Side-chain requirements for an antibody Fv against a Hymenobacter DUF3630 family protein

A binder to this site on the Hymenobacter DUF3630 family protein must accommodate neighbouring arginines and aspartates together with exposed aromatic rings. Covering nonpolar surface is generally favourable, but stripping water from a charge is costly unless a polar partner replaces it. All structures and binding outcomes here are computed predictions, not measurements.

Target sequence: MQIDFIEPWAAVGGEQASIEEELRRELSSDNALYGINLRALGRRVDCDDVLFETLSENVNFRLALVHLTWSGMAELRLWPSTKLFANTEEFVTQMLMDAQGYNS

Starting Fv: VH: EVQLQQSGVELVRAGSSVKMSCKASGYSLTDAGMNWVKQRPGQGLEWIGYNVVSYGFIAYNEKFKGKTTLTVDKSSSTAYMQLRSLTSEDSAVYFCARRDLMSPSSADKYWGQGTTLTVSS VL: DIQMTQIPSSLSASLGDRVSISCRASQDIDGKVNWYQQKPDGTIKLLIYFTDHLNSGVPSRFSGSGSGTDYSLTISNLEQEDIATYFCQQYDSFSKTFGGGTKLEIK

Folding the sequences together gives this model.
Amino acid sequence: MQIDFIEPWAAVGGEQASIEEELRRELSSDNALYGINLRALGRRVDCDDVLFETLSENVNFRLALVHLTWSGMAELRLWPSTKLFANTEEFVTQMLMDAQGYNS
Amino acid sequence: EVQLQQSGVELVRAGSSVKMSCKASGYSLTDAGMNWVKQRPGQGLEWIGYNVVSYGFIAYNEKFKGKTTLTVDKSSSTAYMQLRSLTSEDSAVYFCARRDLMSPSSADKYWGQGTTLTVSS
Amino acid sequence: DIQMTQIPSSLSASLGDRVSISCRASQDIDGKVNWYQQKPDGTIKLLIYFTDHLNSGVPSRFSGSGSGTDYSLTISNLEQEDIATYFCQQYDSFSKTFGGGTKLEIK
């Protein structure tokens, strides 16, 4: 899956593994993402929002936007907050909203 | 340890320009975003904009577009903010603040000591 | 732009007291609030990010709470070093708006 990220969103680079490991640390068994195989695609550079792609075929979403806490430990059900997208087009709508104000 | 050392006190005439610096030590600017913040005397904080070198992103608060230019010199690990067409409204302390792209925070973790700008008539 | 209304603008308290500072956003900001401390010498540091997460090295007597539009910073067991001005900041929108600040003095 390829997404043309625009400011403040950017494709993840060398930090991909660190971001994915942090997500695993933050998810408790009560979180909807628990146990789902996810790969980081992009992140915001102005906050801790990260976009993950599901690698699992038996889920009802393709992308998850997660606001990481970087606490390094399992969070309460409300955290890390998560927004699910069925497809790339739904995320692009979110990304365009996030880009309002940025003139790059 | 990350440190941000800002340039010293500036006393300048109205109508001129000033360029202030923020030197990062103990860390590369390529893994960070640099935010700039204004504080007028006895008043709160106001976000000016940011420069995220690794992605080539520069953004300005609407109030500061046309007033401000943000640049970076990677070789010296120094970020710069230029203010032009100075008026008394620009007299303030200006802070640089660093957001770590890998840091556990959506916030500016490291702050410079501030540069005091005084604009005279 | 999202407005951040911070109350009170100043407060005076005794050592050992518990105080709370509130910030109200003009719209729901989904917990995207940070709290900063500015010491009398002008130095600024991050206390709390994302509503209630303590920055590394910040004493546990500092805590944050809130949701939607209403957020607060609480300082328990006040110490002399807590003399400072405190600022909230929203980061849900591009403007990254700060609250007006709260100057804390200790009698």
């Amino acid at each position: 899956m390829q997404i043309d990220f625009i400011e403040p969103w950017a494709a993840v680079g060398g930090e991909q593994a660190s971001i994915e490991e942090e997500l695993r640390r933050e998810l408790s068994s009560d979180n909807a993402l628990y146990g789902i195989n996810l790969r980081a695609l992009g992140r915001r550079v102005d906050c801790d929002d990260v976009l993950f792609e599901t690698l699992s075929e038996n889920v009802n979403f393709r992308l998850a936007l997660v606001h990481l806490t970087w606490s390094g430990m399992a969070e309460l059900r409300l955290w890390p907050s998560t927004k699910l997208f069925a497809n790339t087009e739904e995320f692009v709508t979110q990304m365009l909203m996030d880009a309002q104000g940025y003139n790059s | 340890e990350v440190q941000l050392q800002q340039s010293g006190v500036e006393l300048v005439r109205a109508g001129s320009s000033v360029k202030m610096s923020c030197k990062a030590s103990g860390y590369s600017l390529t893994d960070a975003g640099m935010n700039w913040v204004k504080q007028r005397p006895g008043q709160g904080l106001e976000w000016i904009g940011y420069n995220v070198v690794s992605y080539g992103f520069i953004a300005y608060n609407e109030k500061f577009k046309g007033k401000t230019t943000l640049t970076v010199d990677k070789s010296s690990s120094t970020a710069y903010m230029q203010l032009r067409s100075l008026t008394s409204e620009d007299s303030a302390v200006y802070f640089c603040a660093r957001r770590d792209l890998m840091s556990p925070s959506s916030a500016d973790k490291y702050w410079g000591q501030g540069t005091t700008l005084t604009v005279s008539s | 732009d999202i407005q951040m209304t911070q109350i009170p603008s100043s407060l005076s308290a005794s050592l050992g007291d518990r105080v709370s500072i509130s910030c109200r956003a003009s719209q729901d900001i989904d917990g995207k609030v940070n709290w900063y401390q500015q010491k009398p010498d002008g130095t600024i540091k991050l206390l709390i990010y994302f509503t209630d997460h303590l920055n590394s090295g910040v004493p546990s007597r500092f805590s944050g709470s809130g949701s939607g539009t209403d957020y607060s910073l609480t300082i328990s067991n006040l110490e002399q070093e807590d003399i400072a001005t405190y600022f909230c900041q929203q980061y849900d929108s591009f403007s990254k708006t700060f609250g007006g600040g709260t100057k804390l003095e200790i009698k």

Binder residues carry the prefix HC (heavy chain) or LC (light chain), and unprefixed residues belong to the target. Numbering is sequential along each chain. Each variant is made from, and compared with, the parent sequence, meaning the best design so far.

1. HC A59Y enlarges a CDR-H2 alanine that rests against Y102. Under this variant, interaction with the target is predicted to be strongly disfavoured. The tyrosine reaches V45 as well as Y102, while HC F57 loses P8 and HC Y50 trades E7 and Y102 for D46. The added ring may crowd its aromatic neighbours.

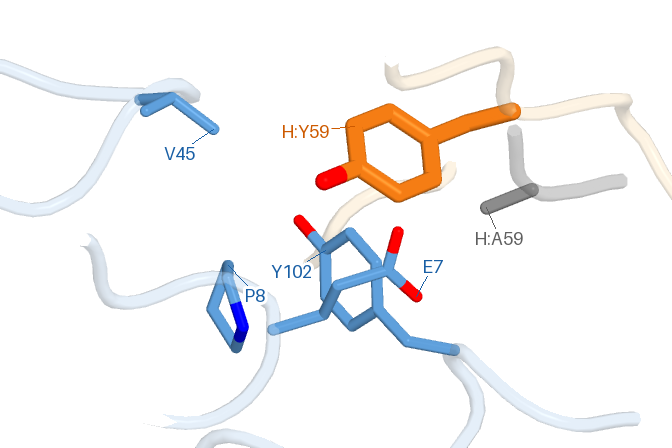
HC A59Y with target E7, P8, V45 and Y102, showing the old side chain in gray, the new one in orange and target residues in blue. In every panel, a dashed line is a polar contact in that particular model; the text counts only contacts that most of the models share.

2. HC S103N/LC Y49F changes a CDR-H3 serine that grazes W70 and a framework tyrosine that hydrogen-bonds to the T69 backbone. With both in place, the modelled binder appears to fall far short of the parent sequence. No reliable binding geometry emerges, so contacts cannot explain the decline or assign it to either mutation.

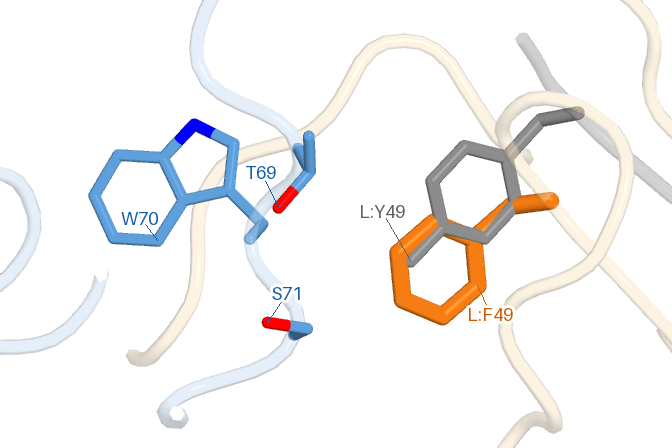
LC Y49F with target T69, W70 and S71.

3. LC G31F puts a ring on a CDR-L1 position that has no persistent target contact. All told, the variant is predicted to bind more strongly, and it becomes the parent sequence. The phenylalanine lies against W79, and covering that indole probably outweighs the loss of the salt bridge between LC K32 and D49.

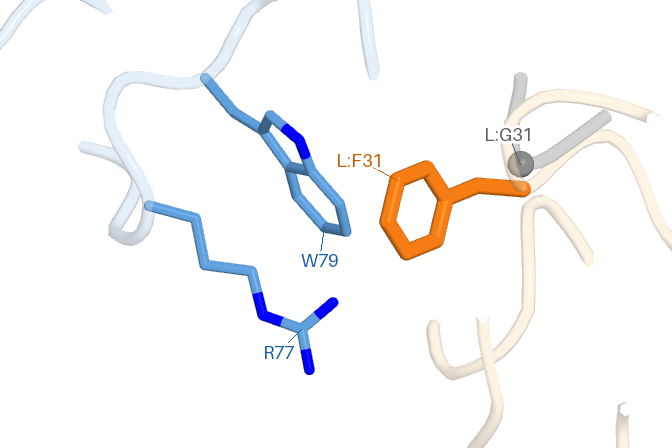
LC G31F with target R77 and W79.

4. HC L101F/LC K96R alters a CDR-H3 leucine whose backbone hydrogen-bonds to R43, and a CDR-L3 lysine that sits near R44, salt-bridges to D46 and hydrogen-bonds to Y102. What the pair does, in essence, is reduce predicted binding. HC F101 has no lasting contact, and LC R96 bonds only to the D46 backbone. Lost polar contacts at either position could be responsible.

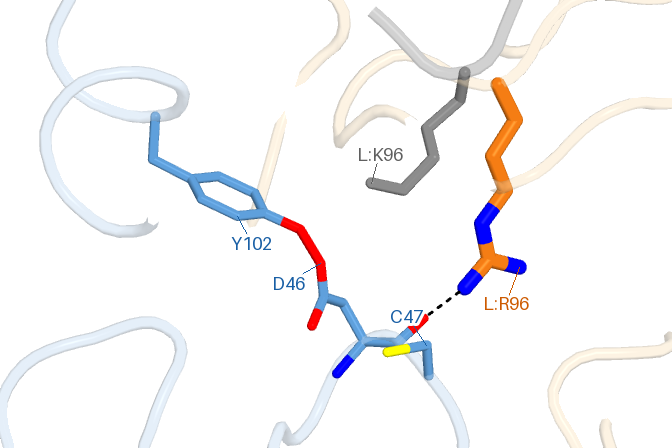
LC K96R with target D46, C47 and Y102.

5. LC F94I replaces a CDR-L3 ring that lies against G101 and Y102. Under this variant, interaction with the target is expected to be essentially unaffected, and the parent sequence is retained. Isoleucine keeps Y102 and touches P8 instead of G101, suggesting that aliphatic bulk can serve here.

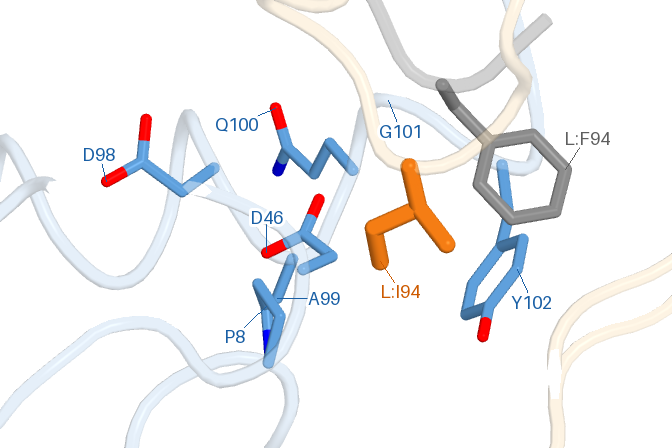
LC F94I with target residues including P8, G101 and Y102.

6. LC K96R alone changes the lysine that engages D46 and Y102. With it in place, the modelled binder appears to underperform the parent sequence. The salt bridge and the Y102 hydrogen bond give way to a bond with the D46 backbone. Charge is conserved, so the broader guanidinium group probably fits less well than lysine's compact amine.

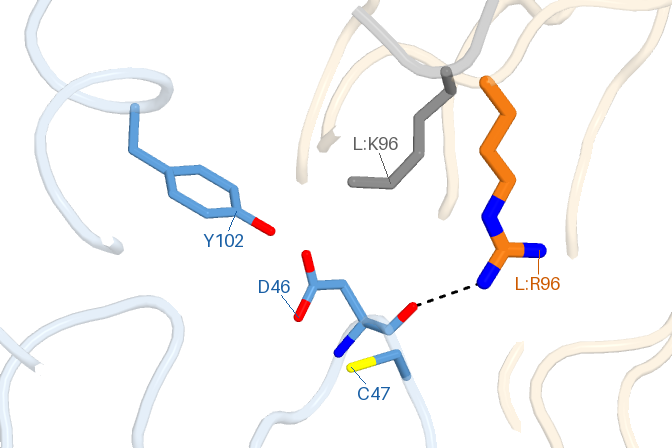
LC K96R with target D46, C47 and Y102.

7. HC G56D/L101F changes a CDR-H2 glycine without stable contacts and the leucine whose backbone bonds to R43. All told, the variant is predicted to bind far more weakly. HC D56 only brushes E7, and HC F101 again lacks the R43 bond. Repulsion from E7, reduced loop flexibility or a poorly accommodated ring could each contribute.

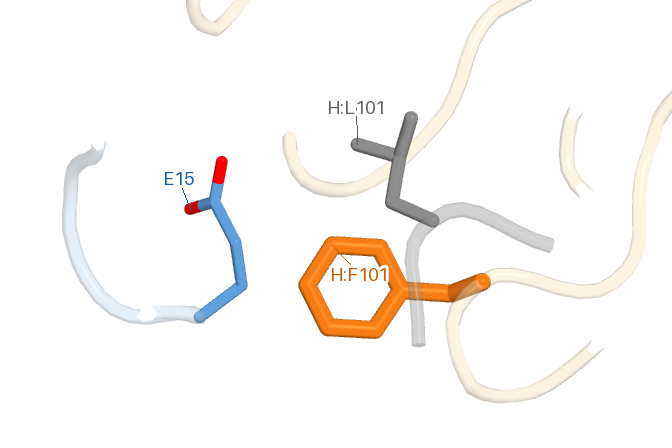
HC L101F with target E15, the old binder superimposed on the new pose.

8. HC F57L/P104L replaces a CDR-H2 ring spanning E7, P8, W9, A10 and V45, and a CDR-H3 proline set against W70. The net effect is a sharp reduction in predicted binding. The complex cannot be placed with confidence. Losing broad aromatic coverage or proline's rigidity is a plausible cause, but the two are not separated.

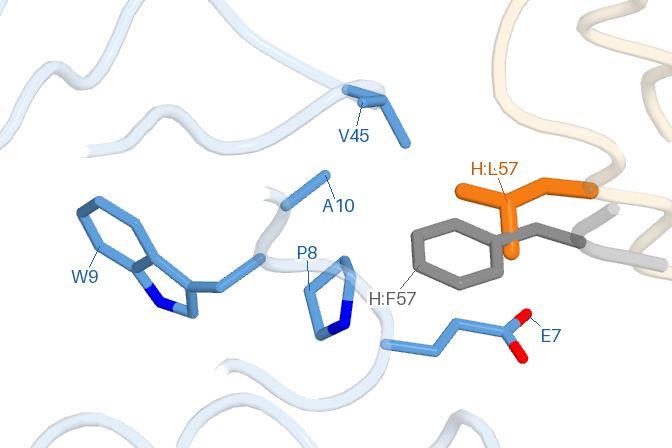
HC F57L with target E7, P8, W9, A10 and V45.

9. LC F50H/K96L alters a CDR-L2 ring touching H67, T69 and W79, along with the lysine partner of D46 and Y102. Under this variant, interaction is predicted to be disfavoured. Histidine keeps T69 and W79 but loses H67, while leucine makes no sustained contact. Loss of the lysine's polar bonds may suffice, as in variant 6, although the smaller ring could add to it.

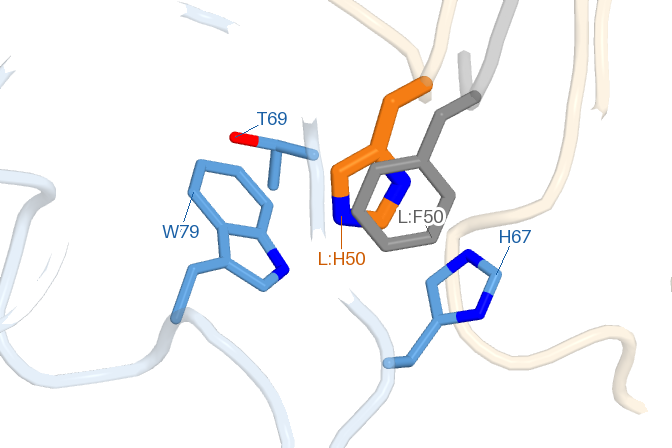
LC F50H with target H67, T69 and W79.

10. HC R99N shortens a CDR-H3 arginine that leans on D46 and hydrogen-bonds to its backbone. With asparagine in place, the binder is predicted to underperform the parent sequence. The position disengages from the target, probably because the neutral amide lacks both the reach and the charge to hold this acidic loop.

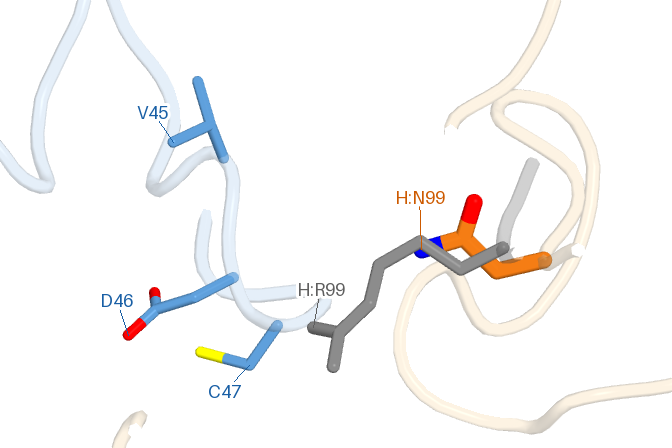
HC R99N with target V45, D46 and C47.

11. HC S106T adds a methyl group to a CDR-H3 serine that touches C47 and hydrogen-bonds to the backbone and side chain of D48. Overall, the variant is computed to bind more weakly. Threonine touches D48 without those bonds, and HC S105 also loses its backbone bond to D48. Branching seems to disturb a closely fitted turn.

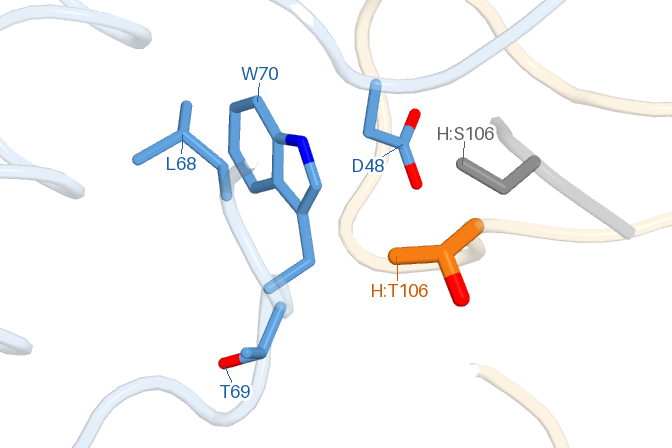
HC S106T with target D48, L68, T69 and W70, the old binder superimposed on the new pose.

12. LC F94Y/K96R adds a hydroxyl to the ring beside G101 and Y102 and replaces the lysine paired with D46. What the combination does is lower predicted binding. Tyrosine preserves the ring's contacts, while arginine again reaches only the D46 backbone. Variant 6 suggests that the arginine is enough to explain the decline.

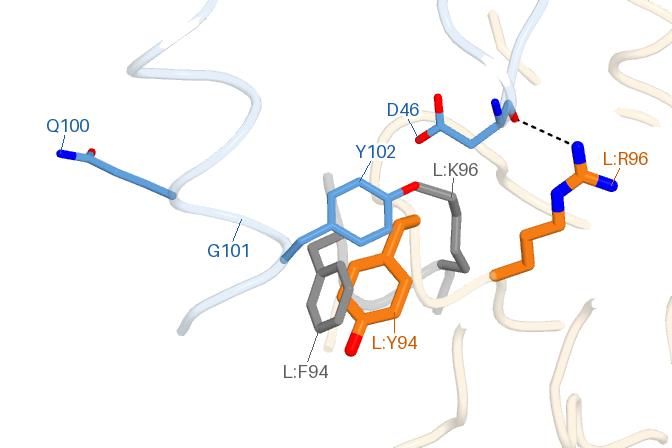
LC F94Y/K96R with target D46, Q100, G101 and Y102.

13. LC Y49F/H53L changes the tyrosine bonded to the T69 backbone and a CDR-L2 histidine that touches T69 and W79 and hydrogen-bonds to E75. Under this variant, predicted interaction is about unchanged, and the parent sequence stays. Both hydrogen bonds disappear, but leucine still meets T69, HC S106 bonds to H67, and LC K32 regains D49. The lost bonds may be dispensable or compensated.

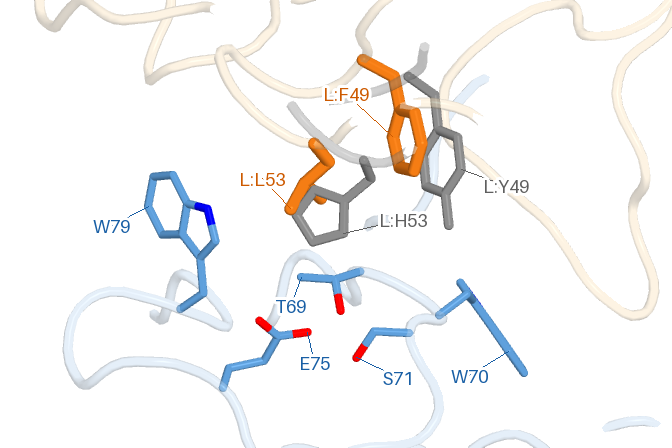
LC Y49F/H53L with target T69, W70, S71, E75 and W79.

14. LC F31Q exchanges the ring lying against W79 for an amide. With glutamine in place, the modelled binder appears to trail the parent sequence. It still touches W79, and LC K32 recovers D49 while approaching the like-charged R44. A flexible polar side chain presumably covers the indole less effectively than phenylalanine.

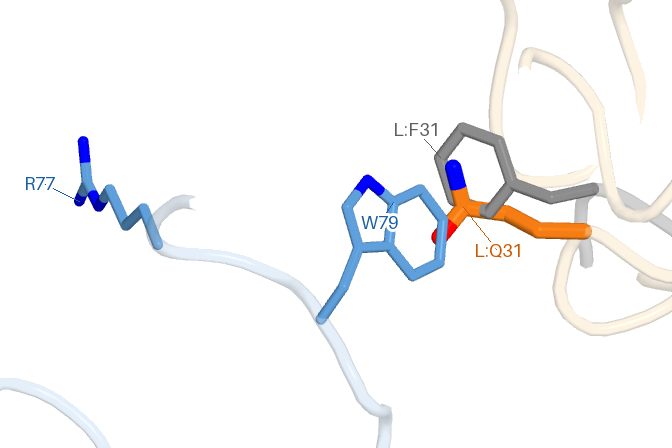
LC F31Q with target R77 and W79.

15. HC S106V replaces the serine that touches C47 and bonds to D48. All told, the variant is expected to bind more weakly. Valine contacts both residues and keeps a bond to D48 through its own backbone, but the other D48 bonds from this position and HC S105 vanish. Since threonine also falls short, small size probably matters as well as the hydroxyl.

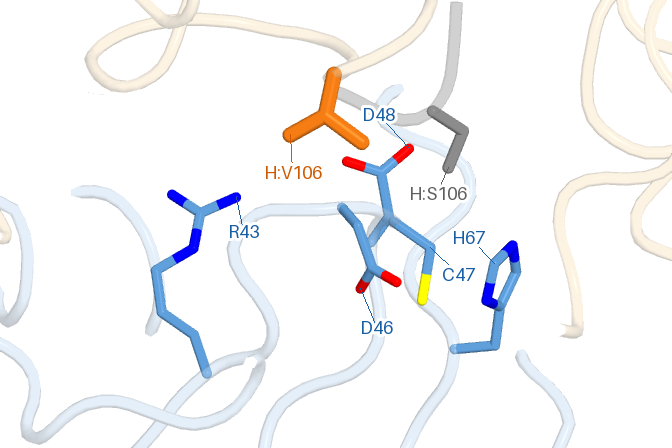
HC S106V with target R43, D46, C47, D48 and H67.

16. HC A107G/LC D92N changes residues in CDR-H3 and CDR-L3, neither in regular contact with the target. What the pair does is boost predicted binding, and both mutations enter the parent sequence. HC G107 remains out of contact, whereas the LC N92 backbone bonds to R44. HC Y55 gains R43, and HC Y50 moves from E7 and Y102 to D46 and the V45 backbone, a shift also seen in unimproved variants. Removing a charge near the acidic loop or freeing CDR-H3 may help, but neither mutation is tested alone.

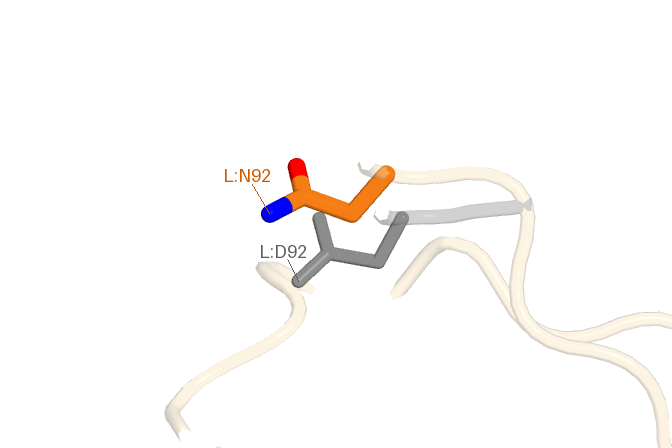
LC D92N, with no target residue near enough to be drawn.

17. LC F31K substitutes a positively charged side chain for the ring against W79. Under this variant, interaction is predicted to be strongly disfavoured. No dependable pose is obtained, so the new contacts are unknown, but the result fits a preference for nonpolar cover over W79.

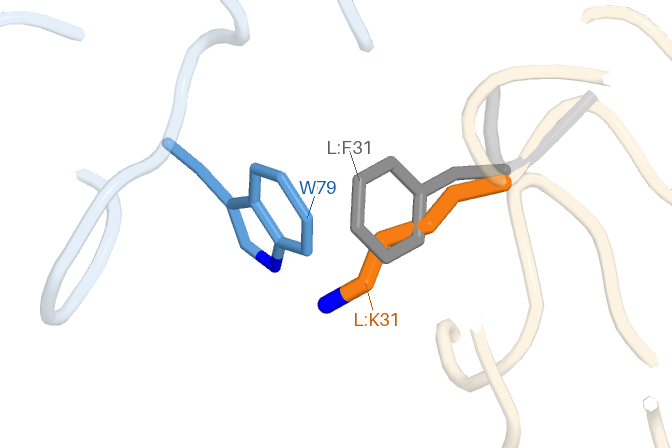
LC F31K with target W79, the variant superimposed on the earlier design's pose.

18. HC R99E reverses the charge of an arginine that now lies near R43, touches C47, bonds to its backbone and salt-bridges to D48. With glutamate in place, the binder is predicted to underperform the parent sequence by a wide margin. The new residue merely grazes V45. Repulsion from D46 and D48 would explain a steeper decline than with neutral asparagine, although the parent sequences differ.

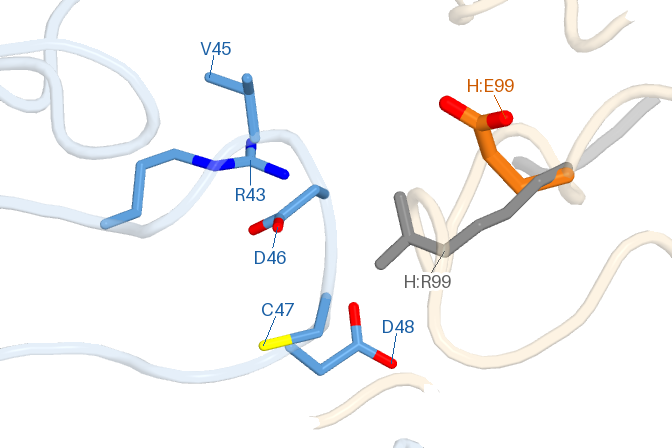
HC R99E with target R43, V45, D46, C47 and D48.

The best design is variant 16, which carries HC A107G/LC G31F/LC D92N. It is predicted to bind far better than the starting Fv, and its interface is modelled with confidence.

Final Fv: VH: EVQLQQSGVELVRAGSSVKMSCKASGYSLTDAGMNWVKQRPGQGLEWIGYNVVSYGFIAYNEKFKGKTTLTVDKSSSTAYMQLRSLTSEDSAVYFCARRDLMSPSSGDKYWGQGTTLTVSS VL: DIQMTQIPSSLSASLGDRVSISCRASQDIDFKVNWYQQKPDGTIKLLIYFTDHLNSGVPSRFSGSGSGTDYSLTISNLEQEDIATYFCQQYNSFSKTFGGGTKLEIK

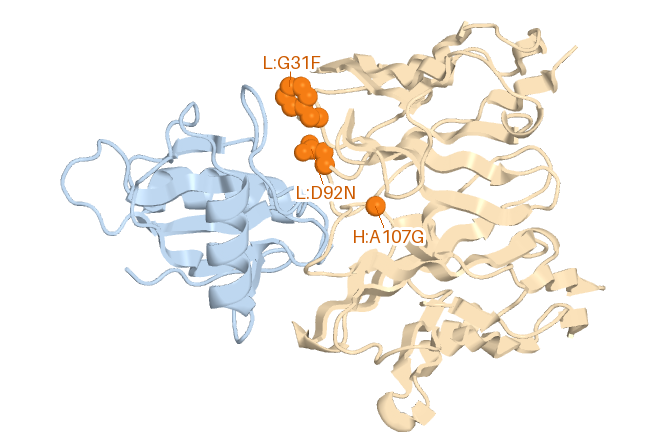
The final complex, with the target in pale blue, the binder in pale orange and side chains that differ from the start as orange spheres.

The predictions favour aromatic cover on both sides of the target's acidic loop. LC F31 and LC F50 meet W79, LC Y91 meets C47 and H67, and HC Y50, HC Y55 and HC F57 gather around V45. Of these, only LC position 31 is varied alone, and it prefers phenylalanine to glycine, glutamine or lysine. Beside Y102, LC position 94 accepts phenylalanine or isoleucine, whereas HC position 59 prefers a small alanine to tyrosine.

For the loop itself, D46 to D48, the predictions favour a long cationic arginine at HC 99, lysine specifically at LC 96 and an unbranched serine at HC 106, although the latter two show no steady contact in the final complex. Glycine at HC 107 and asparagine at LC 92 are favoured as a pair. The clearest changes to avoid are an acid facing this loop, a polar or charged replacement for the ring at LC 31, branching at HC 106 and a bulky ring at HC 59.